The target is a putative bacterial gamma-glutamylcyclotransferase.

Target sequence: MERLFVYGTLAPGRSNHYVLEDISGNWEAATLTAYMLDEGWGLEQGFPGIVPSDEGKEVRGSVFSSDHLSEYWSMIDEFEGSDYQRVLVQVRIESDEVIEAYVYALAT

Starting nanobody, numbered sequentially along the chain: QVQLVETGGGLVQPGGSLRLSCTASGFTVSYFLMNWVRQAPGKGLEWLSSIRPMKGRITYADSVKGRFTISRDNAKNTLYLQMNSLQPDDTAVYFCARGNPSFPDDEKDYWGQGTQVTVSS

Structure prediction before any mutation:
């Protein structure tokens, strides 16, 4: 069982959800703590995204849980591109439980 | 740099066949949603077929189902459209496209320049 936290266009109903849509698994709401780089200067310098940090803000998103993610990491990694890196983080789900999930964070 | 180049268009008689090719560079074709779309003279874009990443689930527009076949060759990084039983109303510029056709303008979307198909006596 591996998990992916998404906070952008990979989420259900969003433009790039097709990347995950055929992978069997379950979705649930979640949050993590990160710096969000979506302000004008940050966007002009590069790449919208997050940097996980205990000192950041709550970022709302969704966790996708699947026994099949290992078959797809190369595909998802290429879709996200070299501006992002896949890192393991702690996320909080609706039950208030803290679980581990991967997230695509800004590569720096 | 992502690039898509369509080839294989041309003039064909009604009832004939053509095979279009779309050679991709800068990305792995089996990792993305790939599409064939056409534009007939004076008309809007018409989605024809899609092949999804990895396992490659395929969908077709009703207008071409049974006559057109999408496929890909991962070793050549190439998408194909086999078109059979062509009729004059299949005359169009044919494009291959990467991305979700329901959400144009996504920064990860790319289009080829298109190839002309003309079905005429």
């Amino acid at each position: 069982m591996e998990r992916l936290f998404v906070y952008g266009t990979l989420a259900p109903g969003r433009s790039n959800h097709y990347v995950l849509e055929d992978i069997s698994g379950n979705w649930e709401a979640a949050t993590l703590t990160a710096y969000m780089l979506d302000e004008g200067w940050g966007l002009e310098q590069g790449f919208p995204g997050i940097v996980p940090s205990d000192e950041g803000k709550e970022v709302r998103g969704s966790v996708f849980s699947s026994d099949h993610l290992s078959e797809y990491w190369s595909m998802i990694d290429e879709f996200e591109g070299s501006d992002y890196q896949r890192v393991l983080v702690q996320v909080r789900i609706e039950s208030d439980e803290v679980i581990e999930a991967y997230v695509y964070a800004l590569a720096t | 740099q992502v690039q898509l180049v369509e080839t294989g268009g041309g003039l064909v008689q009604p009832g004939g066949s053509l095979r279009l090719s779309c050679t991709a560079s800068g990305f792995t074709v089996s990792y993305f949603l790939m599409n064939w779309v056409r534009q007939a003279p004076g008309k809007g874009l018409e989605w024809l077929s899609s092949i999804r990443p990895m396992k490659g689930r395929i969908t077709y527009a009703d207008s071409v189902k049974g006559r057109f076949t999408i496929s890909r060759d991962n070793a050549k990084n190439t998408l194909y459209l086999q078109m059979n039983s062509l009729q004059p109303d299949d005359t169009a510029v044919y494009f291959c496209a990467r991305g979700n056709p329901s959400f144009p303008d996504d920064e990860k979307d790319y289009w080829g320049q298109g190839t002309q198909v003309t079905v005429s006596s």

However plausible they seem, the structures and binding effects described here are computed predictions, not measurements.

## Step 1: T28K and N100H

The modeled complex suggests that T28K with N100H greatly loosens binding relative to the starting nanobody. Originally, T28 in CDR1 hydrogen-bonds to target E78, while N100 in CDR3 bonds to the backbone of target S15 and rests against target Y18. The variant cannot be placed reliably, and neither edit can be blamed alone. The starting nanobody remains the parent sequence, the best design so far.

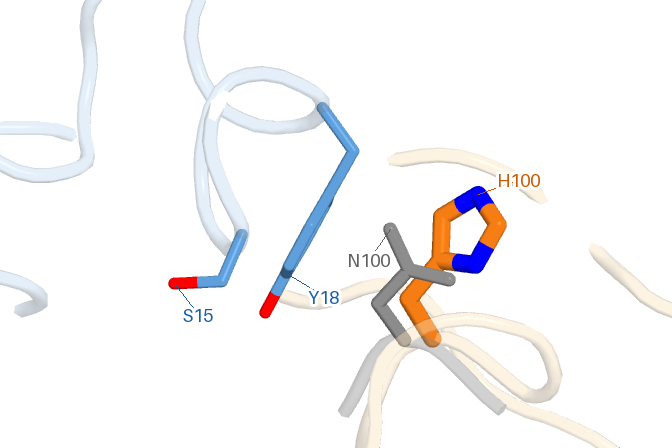
N100H near target S15 and Y18, with the old side chain gray, the new one orange and target residues blue. Dashes in these pictures mark polar contacts in a single prediction; a bond that most other predictions lack is treated as absent in the text.

## Step 2: F103P

Modeling suggests that, upon F103P, the binder loses affinity. F103 in CDR3 lies against target loop residue S15, whereas the variant's position is uncertain. Proline removes the aromatic surface and constrains the backbone, and either change could be responsible. F103 stays.

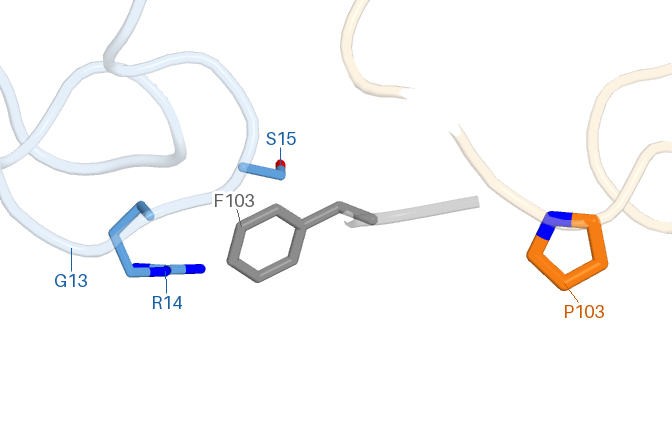
F103P, laid onto the earlier design's pose, near target G13, R14 and S15.

## Step 3: E107P

E107P is a predicted gain for binding. Neither residue at this CDR3 position touches the target consistently at this stage, so contacts do not explain the result. Proline may stiffen the loop, or removing a negative charge may suit a site rich in acidic residues. E107P joins the parent sequence.

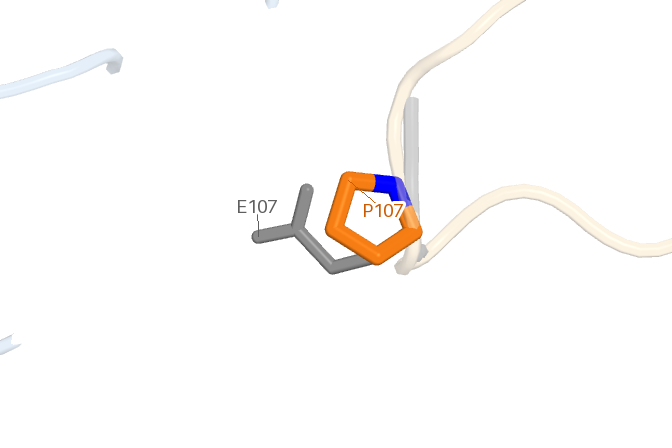
E107P, with no target residue close enough to be drawn.

## Step 4: F103Y

By the model's reckoning, the F103Y variant is about as good a binder as the parent sequence. F103 now lies against target R14 and S15. Tyrosine keeps the S15 contact but exchanges the one with R14 for a hydrogen bond to the backbone of target G13, apparently an even trade. The edit is not kept.

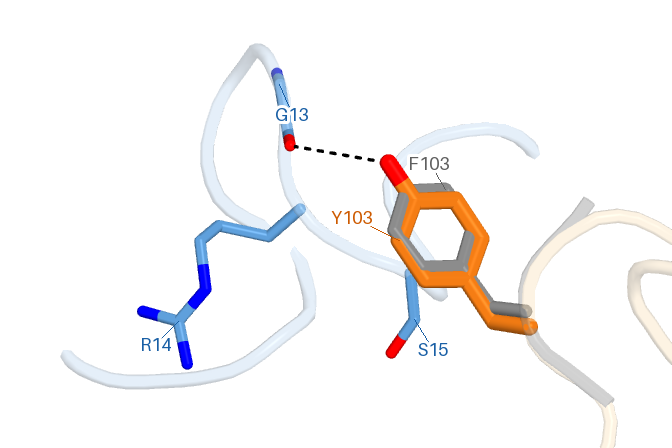
F103Y beside target G13, R14 and S15.

## Step 5: K55T and K108W

The computed outcome of K55T with K108W is a strongly destabilized complex. In the parent sequence, K55 in CDR2 only grazes target Y72, while K108 in CDR3 leans on target F79 and hydrogen-bonds to its backbone. K108 seems to have more to lose, but the edits are not separated and the variant has no dependable placement. Both are dropped.

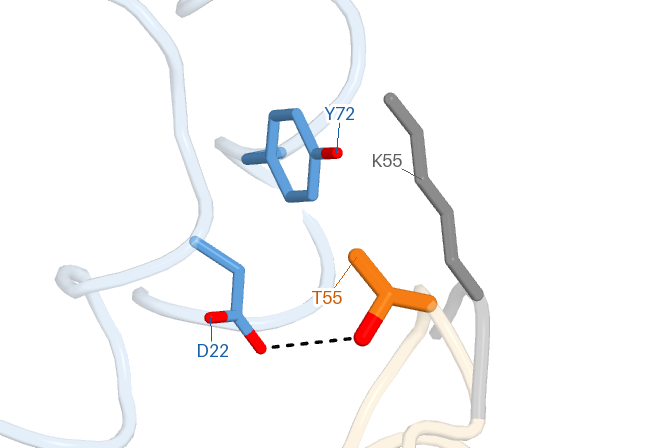
K55T near target D22 and Y72.

## Step 6: F103W and K108F

In predicted binding, F103W with K108F makes the binder far inferior to the parent sequence. F103 normally meets target R14 and S15, and K108 meets target F79; the new contacts cannot be assigned. Tryptophan may be too bulky, and phenylalanine's side chain cannot donate a hydrogen bond as lysine's does. Neither edit is retained.

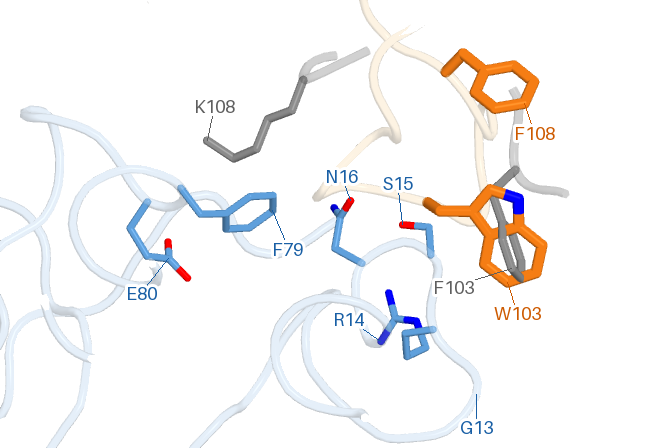
F103W and K108F, laid onto the earlier design's pose, near target R14, S15, F79 and E80.

## Step 7: K108H

The modeled complex suggests that K108H loosens binding. Histidine still touches target F79 but loses the hydrogen bond to its backbone, and binder F103 parts from target R14. Lysine's long reach and charged tip probably suit that backbone carbonyl better than a short ring does. K108 stays.

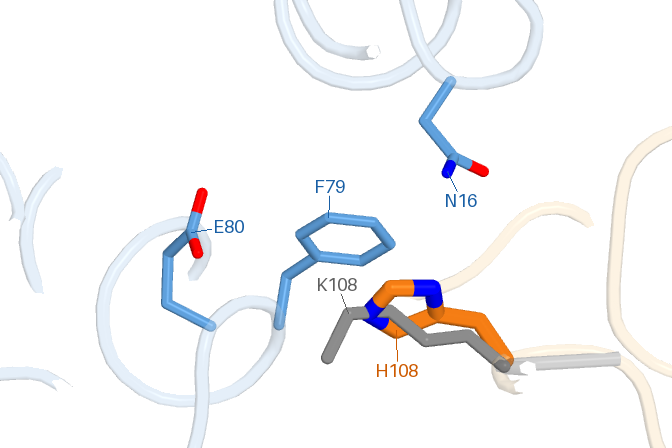
K108H near target N16, F79 and E80.

## Step 8: D109N

Modeling suggests that, upon D109N, the binder gains a great deal of affinity. Neither side chain at this CDR3 position makes a lasting target contact, and a new contact between binder P53 and target M75 hardly explains so large an effect. Asparagine keeps aspartate's shape without its charge, so reduced repulsion from the acidic site is plausible. D109N is carried forward.

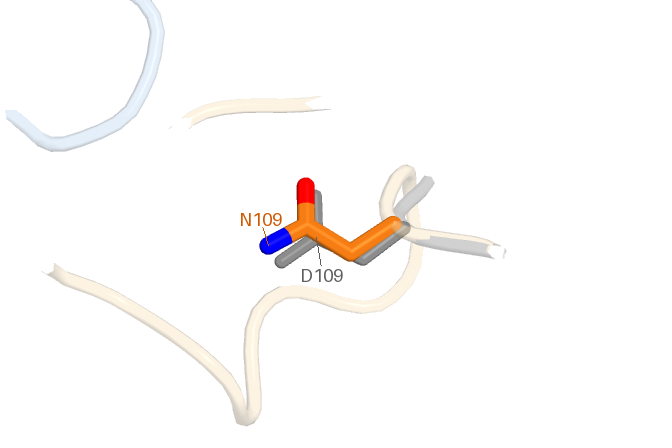
D109N, with no target residue near enough to show.

## Step 9: L33Y and R52K

L33Y with R52K is a large predicted loss for binding. In CDR1, tyrosine rests against target Y18 as leucine does. In CDR2, R52 forms salt bridges with target E21 and D22, whereas lysine reaches only E21. Binder P53 also leaves target M75, and new CDR3 contacts with target S15 and F47 do not compensate. Arginine's broad charged group may be needed to span the acidic pair, although L33Y could also contribute. Both edits are discarded.

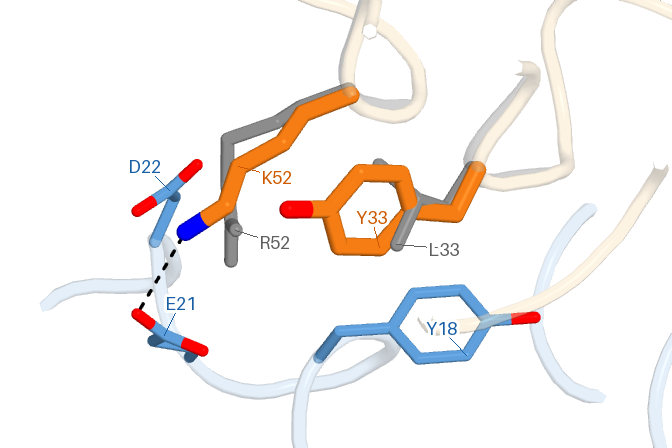
R52K and L33Y near target Y18, E21 and D22.

## Step 10: Y31W

By the model's reckoning, the Y31W variant is a much weaker binder than the parent sequence. Either ring at this CDR1 position lies against S74, M75 and E78 on a target helix, so local contacts offer no explanation. Binder P53 loses target M75, hinting that the larger ring shifts the fit nearby. Y31 stays.

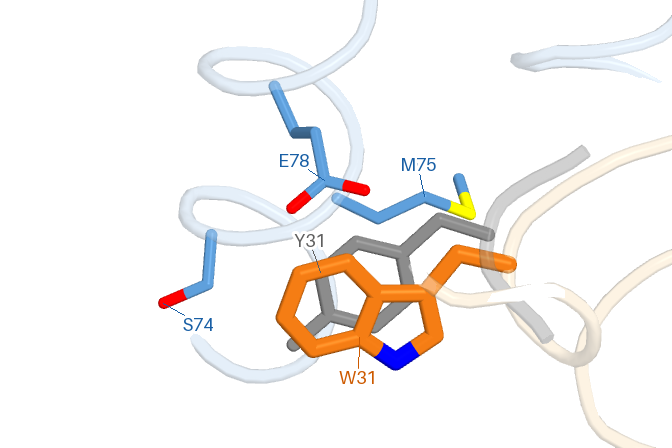
Y31W beside target S74, M75 and E78.

## Step 11: F32W

The computed outcome of F32W is a complex of essentially unchanged stability. F32 in CDR1 sits against target E78 and F79; tryptophan keeps the F79 contact and hydrogen-bonds to E78. There appears to be room for a larger ring, but the new bond brings no clear benefit. The edit is not adopted.

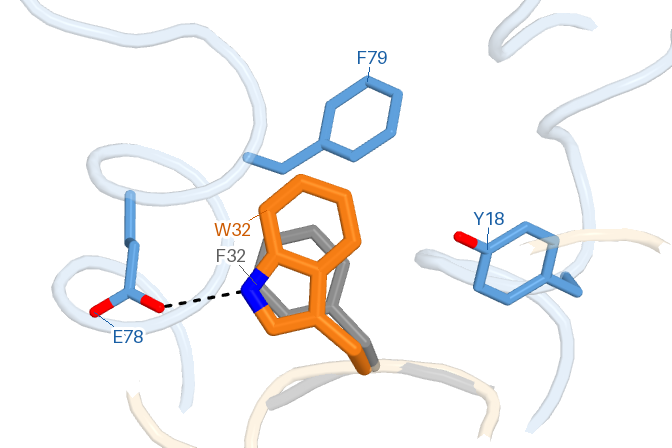
F32W near target Y18, E78 and F79.

## Step 12: F32Y and R57N

In predicted binding, F32Y with R57N makes the binder superior to the parent sequence. Y32 preserves the ring contact with target F79 and adds a hydrogen bond to target E78. In CDR2, N57 gives up arginine's salt bridge with target D22 and makes no stable contact. Elsewhere, binder D106 settles against target S15, while binder N100 loses its bond to that residue's backbone.

A hydroxyl suits a neighboring carboxylate, but W32 also bonds to target E78 without a gain, so the credit cannot go to F32Y alone. Both edits enter the parent sequence.

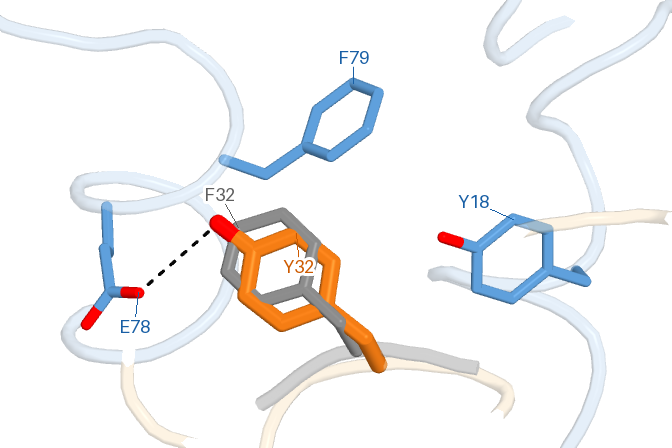
F32Y near target Y18, E78 and F79.

## Step 13: G99A

The modeled complex suggests that G99A greatly loosens binding. G99 in CDR3 only brushes target Y18, alanine makes no persistent contact, and binder N100 even regains its bond to target S15. Contacts therefore explain little; the loop may need glycine's small size or backbone freedom. G99 stays.

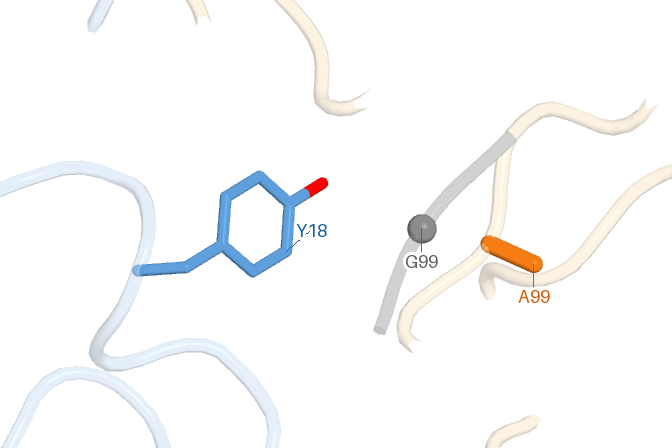
G99A near target Y18.

## Step 14: Y31A

Modeling suggests that, upon Y31A, the binder loses much of its affinity. Alanine still touches target E78 but no longer reaches target S74 or M75, and binder Y32 loses its hydrogen bond to E78. The Y31 ring probably both covers the helix and helps position its neighbor. The edit is dropped.

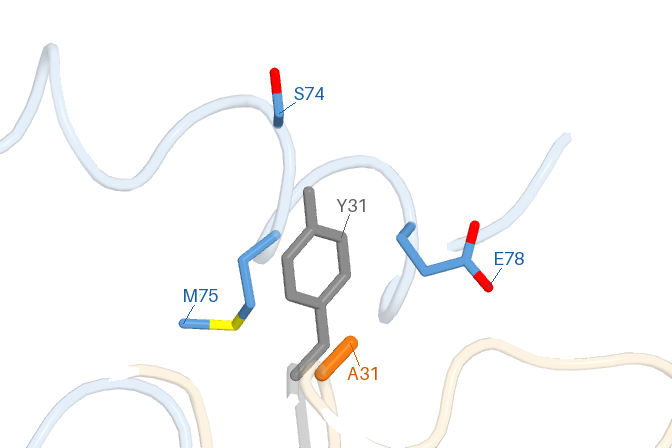
Y31A beside target S74, M75 and E78.

## Step 15: D106K

D106K is a large predicted loss for binding. D106 in CDR3 hydrogen-bonds to target S15 and N16, whereas lysine merely touches S15. Binder F103 also loses target R14, although binder N100 recovers its bond to S15. Unlike the acids removed at binder positions 107 and 109, this one has direct partners, and its short, hydrogen-bond-accepting side chain seems to matter more than overall charge. D106 stays.

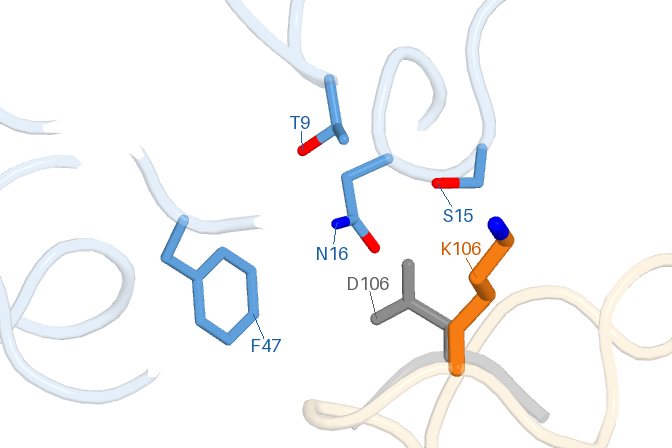
D106K near target T9, S15, N16 and F47.

## Step 16: L33F and P107K

By the model's reckoning, the variant with L33F and P107K is a much weaker binder than the parent sequence. By now P107 nestles against target loop residues Q45 and F47, contacts that lysine forfeits. F33 keeps leucine's contact with target Y18, but binder R52 fits less closely against target D22. Losing proline, enlarging residue 33, or both could be responsible. Neither edit is kept.

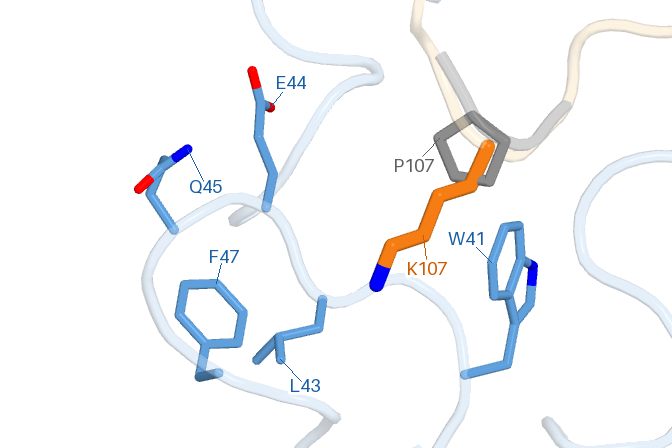
P107K near target E44, Q45 and F47.

## Step 17: Y31D

The computed outcome of Y31D is a strongly destabilized complex. The ring that covers target S74, M75 and E78 is gone, and the variant finds no trustworthy binding arrangement. Aspartate probably offers too little surface, as alanine does, and may also repel target E78. Y31 stays.

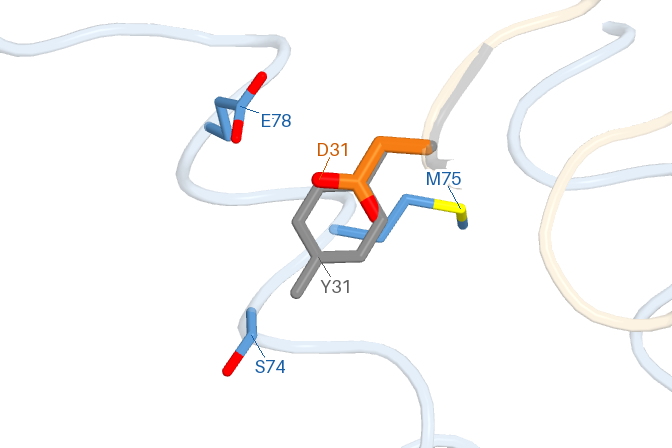
Y31D, laid onto the earlier design's pose, beside target S74, M75 and E78.

## What this target wants from a binder

The best design carries F32Y, R57N, E107P and D109N. Its interface is modeled with confidence, and it is predicted to bind far better than the starting nanobody.

Final sequence: QVQLVETGGGLVQPGGSLRLSCTASGFTVSYYLMNWVRQAPGKGLEWLSSIRPMKGNITYADSVKGRFTISRDNAKNTLYLQMNSLQPDDTAVYFCARGNPSFPDDPKNYWGQGTQVTVSS

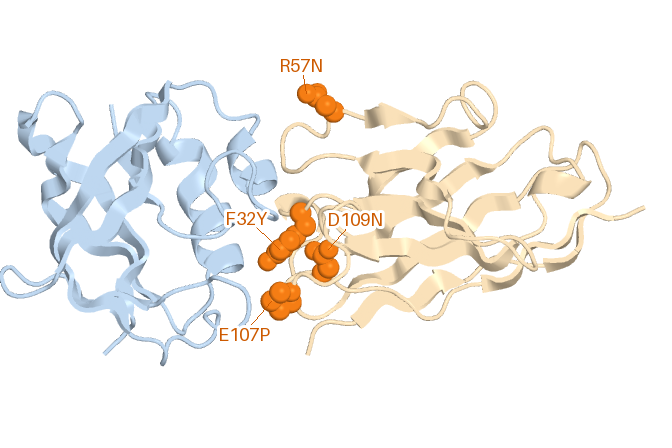
The whole final complex, with the target pale blue, the binder pale orange and side chains that differ from the start as orange spheres.

Along the target's helical surface from Y72 to F79, the predictions favor tyrosine at binder position 31, an aromatic ring at 32, and lysine at 108 to reach the target backbone. Binder T28 hydrogen-bonds to target E78, and binder M54 lies against target Y72 and M75, though neither is tested alone.

Around target Y18, the favored design keeps L33, P53 and N100, with R52 bridging target E21 and D22. For the target loop from R14 to N16, the predictions favor phenylalanine or tyrosine at binder position 103 and aspartate at 106. Elsewhere in CDR3, they favor glycine at 99, proline at 107 beside target Q45 and F47, and neutral asparagine at 109.

They disfavor enlarging or truncating binder Y31, proline at 103, alanine at 99, charge reversal at 106 and rings at 108. Aromatic residues at 33 also fare poorly, though they are tried only in paired edits. More broadly, the predictions favor replacing acidic CDR3 residues that lack a target partner while preserving the one that has partners.